# Interface mutations in a minibinder against Streptomyces Cse2/CasB

The site studied on Cse2/CasB, a type I-E CRISPR-associated protein from Streptomyces, posed a mixed chemical problem. Arginines and lysines lay among leucines, prolines and a phenylalanine, so a binder had to accommodate charged and nonpolar groups across both helices and loops.

Target sequence: MRVVRRACSTPAGRSDLRRGLNIVLADLEHPTGDAGESRWPLYTHLMAAGYQPPATANAELPRLLVAALYATHDAPNPRTFETTGAAPEAPFKPWHNLGWSFATACHRGVMTRDNATGTLGYLAELDQTTLQREIPAVVERLRSAKVRIIWPLLLKDLLRWPHQPAQVRLDWARSFHSTDSEETVK

Starting 87-residue minibinder: SILLKEVKKLIKQAKELVKQAKNNPELKKEAEELLKEAEELYEQVKADPNADKPKILNKKELEEDDPELKADIVWARIDELKAMLAN

Co-folded model of the target and the binder:
């Protein structure tokens, strides 16, 4: 996330990373041989900020997706330093994953528990590629309602999905139900 | 080593937060946990001579064990704790 924040510190970087969402979604739908050229706006700013591309698409695409989503939803405007949210009241915990975000939405009354449970259940059955195609709409719903998303934890879970899908699903379910009954410190 | 220098910065920042949180037991506990995590990460990075290299396929490593990802998460929690202590 520090690399992504540096890339968004200029108007051009933030603008190009915001546009990068369509590039990443196109790559998820249509893997082409020209991916490097089509990704040029992303790579220009990310690599200048210290991004080192991983060897596989399963490791790279989640990083590019989260970078584009951060630039779209949470990156401050570098000319005005305007942010899209209030300062946090507490540091995030390791369990503040997407399940926690859905529970927060339910507690705020911006999502019904039935809708949240159904959406989490739907996401839990997807492979990584399909999940990544669905994540932008989920992020839009949550961020439009001012529900926090902890970007490095989302990235971690997307990276874990090909190797530990059952554990990530369980972690989301635990956070969703634990936030509903009692918040834990750890 | 760029990553090793970043993790040394993490340790320095976590130690400073422990001092700043001396009168707040809950935040002091959070800062001490971050310091422990940063110190463990330092030993992981110190033991891996390729930690600064572009990330290559690693048959045994899980993505959640990636020291760059761990460092990014620790930094994000440090930044939030700083904001809380500034208030």
């Amino acid at each position: 996330m520090r690399v992504v924040r540096r890339a968004c510190s200029t108007p051009a970087g933030r603008s190009d990373l915001r546009r990068g969402l369509n590039i990443v979604l196109a790559d998820l739908e249509h893997p082409t041989g020209d991916a490097g050229e089509s990704r040029w706006p992303l790579y220009t700013h990310l690599m200048a900020a210290g991004y080192q591309p991983p060897a596989t698409a399963n490791a790279e695409l989640p990083r590019l997706l989260v970078a584009a989503l951060y630039a779209t939803h949470d990156a401050p405007n570098p000319r005005t330093f305007e942010t899209t949210g209030a300062a946090p009241e507490a540091p995030f915990k390791p369990w503040h994953n997407l399940g926690w975000s859905f529970a927060t939405a339910c507690h705020r009354g911006v999502m019904t528990r039935d809708n949240a449970t159904g959406t989490l259940g739907y996401l839990a059955e997807l492979d990584q590629t399909t999940l990544q195609r669905e994540i932008p709409a989920v992020v839009e719903r949550l961020r439009s309602a001012k529900v926090r998303i902890i970007w490095p934890l989302l990235l971690k879970d997307l990276l874990r999905w090909p190797h530990q899908p059952a554990q990530v699903r369980l972690d989301w379910a635990r956070s969703f139900h634990s936030t509903d009954s009692e918040e834990t410190v750890k | 080593s760029i990553l090793l220098k970043e993790v040394k910065k993490l340790i320095k920042q976590a130690k400073e937060l422990v001092k700043q949180a001396k009168n707040n037991p809950e935040l002091k506990k959070e800062a001490e946990e971050l310091l422990k995590e940063a110190e463990e990460l330092y030993e992981q990075v110190k033991a891996d001579p390729n930690a600064d290299k572009p990330k290559i396929l690693n048959k045994k490593e899980l993505e959640e064990d990636d020291p760059e990802l761990k460092a990014d998460i620790v930094w994000a929690r440090i930044d939030e704790l700083k904001a809380m202590l500034a208030n």

All structures and outcomes were computational predictions, untested by experiment. Each mutant was made from, and compared with, the parent sequence, meaning the best design up to that point.

## 1. P54T

Binder Pro54, in a loop, only grazed target Pro53. The threonine mutant scored about level with the parent sequence and was not kept. Thr54 made no persistent contact, suggesting that little depended on this side chain.

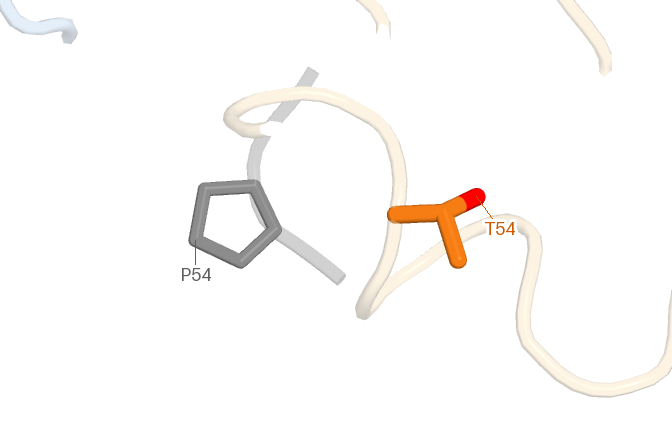
P54T, with the old side chain in gray and the new in orange; target residues, blue in close-ups, were too distant to be drawn here. These views use one predicted model apiece and draw its polar contacts as dashes; a bond that most other predictions lack is treated as absent in the text.

## 2. D72K

Asp72, in binder helix 3, hydrogen-bonded to the backbone of target Met1 and Arg2 and lay against Met1. Lysine gave a poorer predicted binder, with no reliable placement on the target. It probably could not replace the carboxylate as a hydrogen-bond acceptor, and it added positive charge near target Arg2.

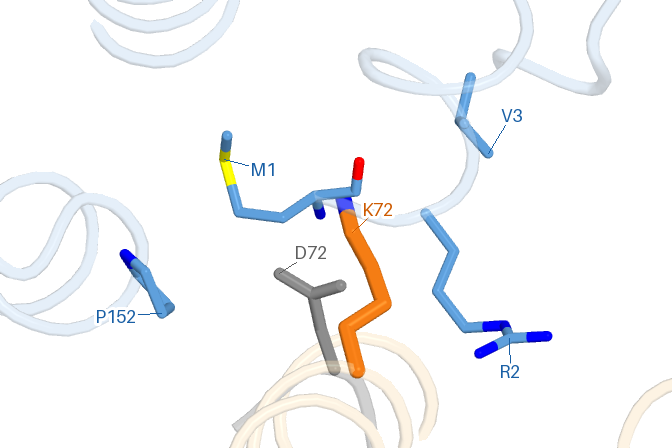
D72K overlaid on the parent pose, beside target Met1, Arg2, Val3 and Pro152.

## 3. E63V

Binder loop residue Glu63 formed a salt bridge with target Arg63 and touched target Leu159. Valine was computed to be favorable and was carried forward. Val63 rested against target Leu159 and Arg160, so a compact nonpolar contact apparently outweighed the lost charge pair.

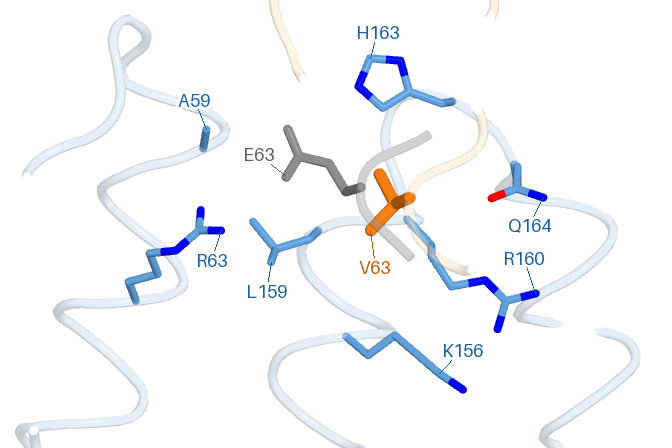
E63V among target Arg63, Lys156, Leu159 and Arg160.

## 4. E30K

In binder helix 2, Glu30 formed a salt bridge with target Lys93. The lysine mutant scored far below the parent sequence. No dependable complex emerged, plausibly because the new positive charge repelled that target lysine.

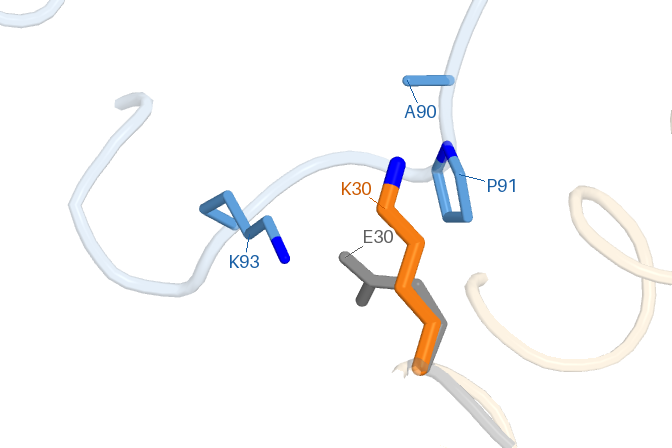
E30K overlaid on the parent pose, near target Ala90, Pro91 and Lys93.

## 5. V63F

Phenylalanine replaced binder Val63, which had contacted target Leu159 and Arg160. The mutation was computed to be strongly unfavorable and left the binding geometry uncertain. The ring may have been too bulky for the space between the binder loop and the target helix.

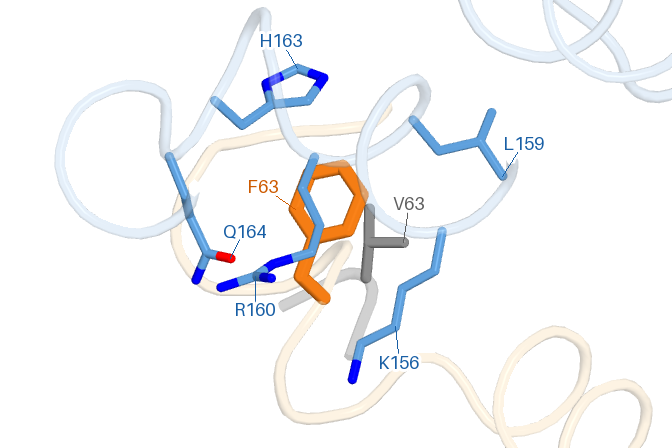
V63F beside target Lys156, Leu159, Arg160 and His163.

## 6. V63Q

The same binder valine, against target Leu159 and Arg160, was changed to glutamine. This mutant scored below the parent sequence. Gln63 held no stable contact, and binder Glu64 lost its salt bridge with target Arg160. A flexible polar amide probably seated the loop less well than valine.

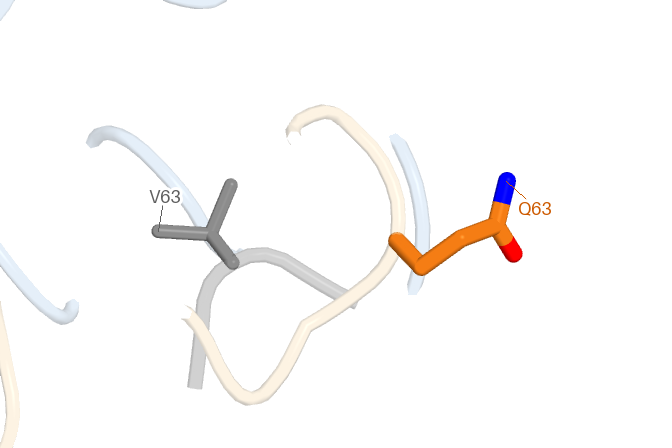
V63Q, with no target residue near enough to be drawn.

## 7. L57Y

Binder loop residue Leu57 had no lasting contact with the target. Tyrosine gave a far better predicted binder, which became the parent sequence. Tyr57 lay against target Ala59 and Leu159, hydrogen-bonded to target Arg63 and made a backbone hydrogen bond with target His163. The ring and hydroxyl likely anchored the loop by serving nonpolar and polar partners together.

Elsewhere, binder Glu6 paired with target Arg2 as binder Asp79 lost that partner. Binder Lys55 gained a main-chain hydrogen bond with target Ala55, and binder Val63 reached target Lys156.

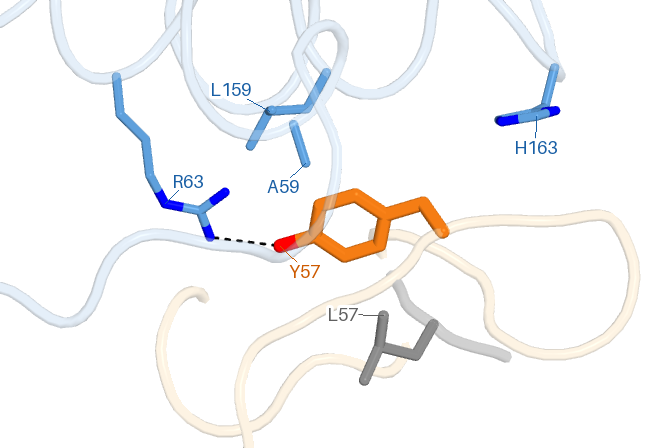
L57Y with target Ala59, Arg63, Leu159 and His163.

## 8. E64R

Glu64, in the binder loop, made a salt bridge with target Arg160 and a hydrogen bond with target Gln164. Arginine scored far below the parent sequence, and the mutant could not be placed with confidence. Turning an attractive pair into neighboring positive charges was the likely cause.

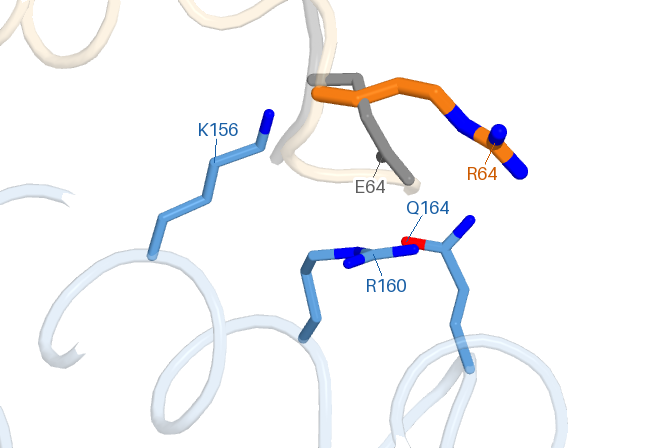
E64R overlaid on the parent pose, near target Lys156, Arg160 and Gln164.

## 9. Y57N

Asparagine replaced binder Tyr57, which had engaged target Ala59, Arg63, Leu159 and His163. The result was a much poorer predicted binder. Asn57 maintained none of these contacts, presumably because it lacked the ring's reach and surface.

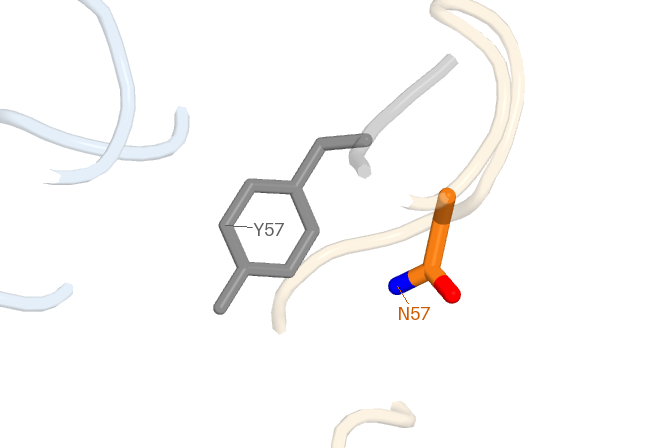
Y57N, with no target residue within drawing distance.

## 10. E30Y

Binder Glu30, the salt-bridge partner of target Lys93, was changed to tyrosine. The mutation was computed to be roughly neutral and was not retained. Tyr30 leaned on target Pro91, while binder Asp72 and Arg77 lost hydrogen bonds to the backbone of target Arg2 and Phe92, respectively. The salt bridge thus appeared replaceable, pointing to added positive charge as the problem in E30K.

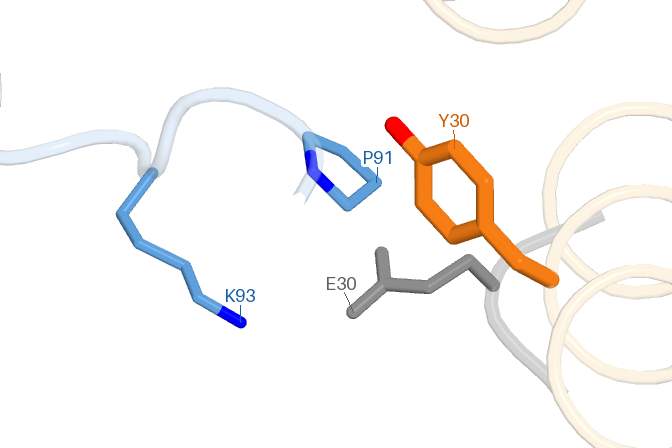
E30Y beside target Pro91 and Lys93.

## 11. D72Y

Tyrosine took the place of binder Asp72, which had hydrogen-bonded to the backbone of target Met1 and Arg2. The change was computed to be highly unfavorable, with no well-defined binding mode. Together with D72K, this suggested that the start of the target chain suited a small, acidic acceptor.

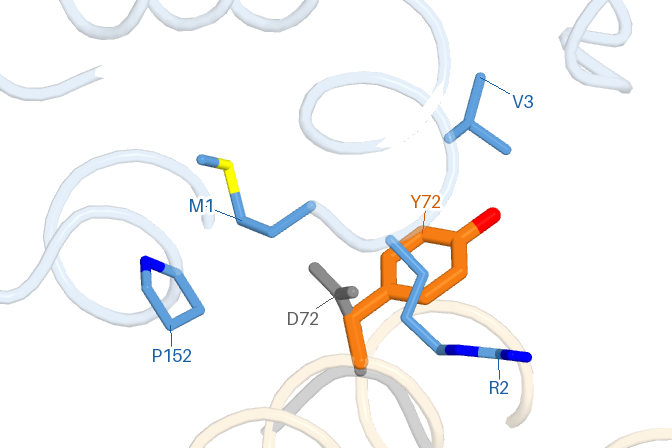
D72Y overlaid on the parent pose, beside target Met1, Arg2, Val3 and Pro152.

## 12. Y57Q

Binder Tyr57, in contact with target Ala59, Arg63, Leu159 and His163, was changed to glutamine. This mutant scored far below the parent sequence. Gln57 merely brushed target Thr56 and His163. Binder Lys55 and Ile56 let go of target Ala55, and binder Val63 of target Lys156. Even the longer amide apparently could not support the loop as tyrosine had.

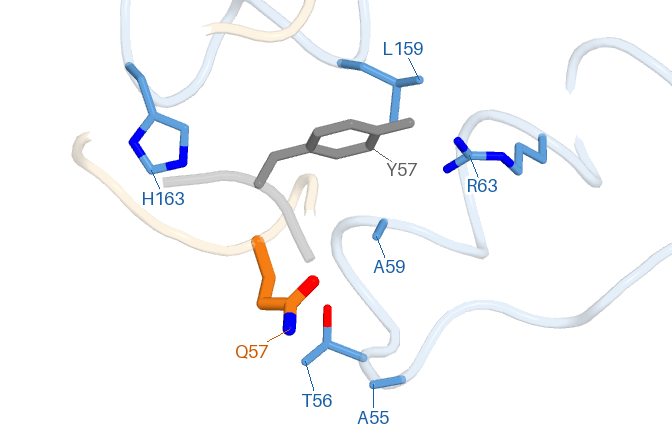
Y57Q with target Ala55, Thr56, Ala59, Arg63, Leu159 and His163.

## 13. R77E

Arg77, in binder helix 3, lay against target Phe92, hydrogen-bonded to its backbone and sat near the like charge of target Lys93. Glutamate scored about the same, so the parent sequence stood. Glu77 still touched target Phe92, and binder Tyr57 gained packing against target His163, while binder Glu80 left target Pro91. Relief of repulsion may have offset the lost hydrogen bond.

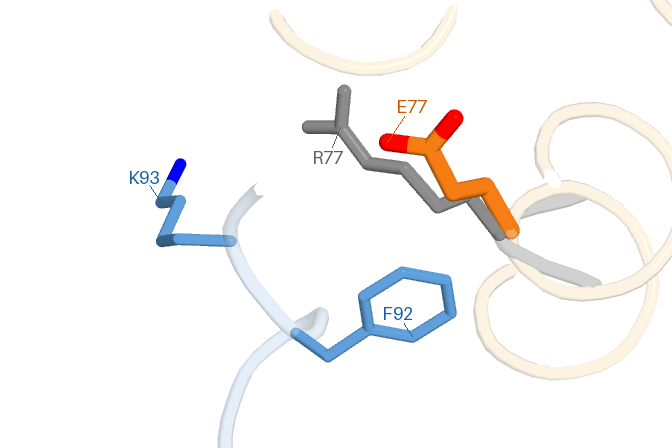
R77E beside target Phe92 and Lys93.

## 14. L69F

Leu69, in binder helix 3, contacted target Leu155 and Leu159. The phenylalanine mutant scored above the parent sequence and replaced it. Phe69 settled against target Pro152 and Lys156, whose ring and aliphatic stem probably suited a broad aromatic face.

Binder Glu68 and Ala71 gained contacts with target Arg2, as did binder Glu64 with target Lys156. Binder Glu30 lost its salt bridge, and binder Lys55 and Ile56 parted from target Ala55, so the benefit may have reflected a wider adjustment.

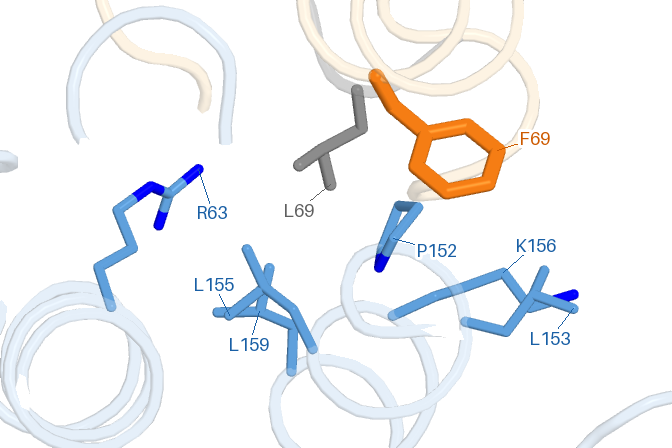
L69F among target Pro152, Leu155, Lys156 and Leu159.

## 15. M84Y

Near the end of binder helix 3, Met84 lay along target Pro88, Ala90 and Pro91. A poorer predicted binder resulted from tyrosine, which touched target Glu89 instead. Binder Glu30 regained its salt bridge, but binder Phe69 left target Pro152 and binder Arg77 lost its hydrogen bond to target Phe92. Flexible methionine likely followed this proline-rich target loop better than a rigid ring.

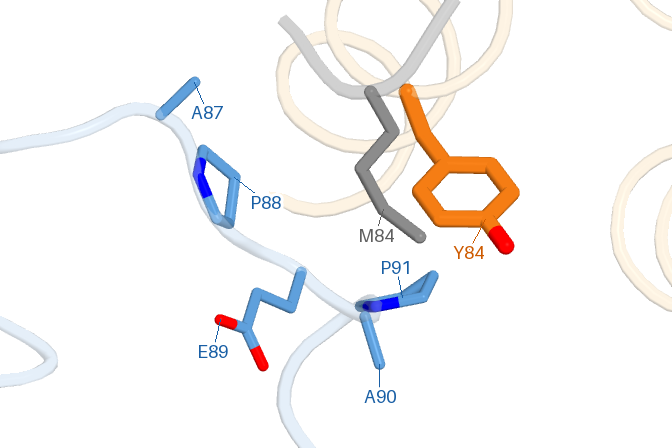
M84Y along target Ala87, Pro88, Glu89, Ala90 and Pro91.

## 16. R77F

Phenylalanine replaced binder Arg77, which had touched target Phe92 and hydrogen-bonded to its backbone. The mutant scored far below the parent sequence. Phe77 met target Pro91 and Phe92, while binder Glu68, Ala71 and Asp72 lost interactions with target Arg2. The local contacts did not explain the drop, although the ring may have shifted the helix.

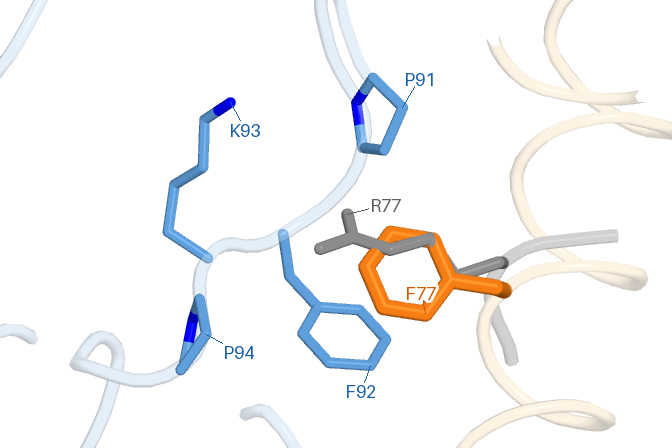
R77F beside target Pro91, Phe92, Lys93 and Pro94.

## 17. E68I

Glu68, in binder helix 3, held target Arg2 through a salt bridge and a backbone hydrogen bond. Isoleucine was computed to be very unfavorable and yielded no trustworthy complex. Loss of the charge pair was a likely reason, perhaps compounded by placing a β-branched residue in a helix.

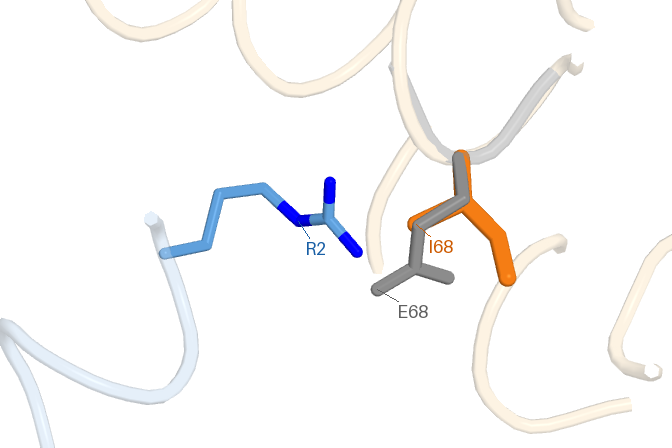
E68I overlaid on the parent pose, next to target Arg2.

## The final design and what the predictions favored

The best design carried E63V, L57Y and L69F and was a far better predicted binder than the start.

Final sequence: SILLKEVKKLIKQAKELVKQAKNNPELKKEAEELLKEAEELYEQVKADPNADKPKIYNKKELVEDDPEFKADIVWARIDELKAMLAN

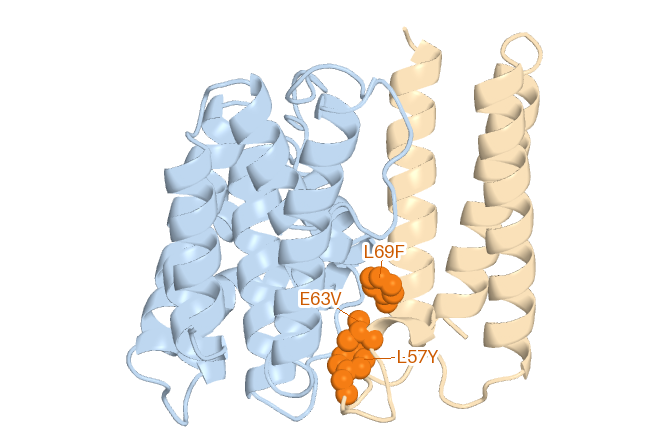
The final complex, with the target in pale blue, the binder in pale orange and side chains that differ from the start as orange spheres.

The predictions favored acidic binder residues opposite the target's arginines: Glu64 facing target Arg160, and Glu68 and Asp72 facing target Arg2. Binder Glu6, Asp79 and Glu80 also formed salt bridges, and binder Ile73, Trp75 and Ala76 supplied packing, but none of these was varied.

Nonpolar preferences depended on shape. The favored binder side chains were tyrosine at 57 for target Arg63 and Leu159, compact valine at 63 for target Leu159 and Arg160, phenylalanine at 69 for target Pro152 and Lys156, and flexible methionine at 84 for the target's proline-rich loop. Binder positions 30, 54 and 77 tolerated tyrosine, threonine and glutamate, respectively.

In the binder, the predictions disfavored positive charge at 30, 64 and 72, removal of the acid at 68 or 72, amides at 57 and 63, and aromatic rings at 63, 72, 77 and 84.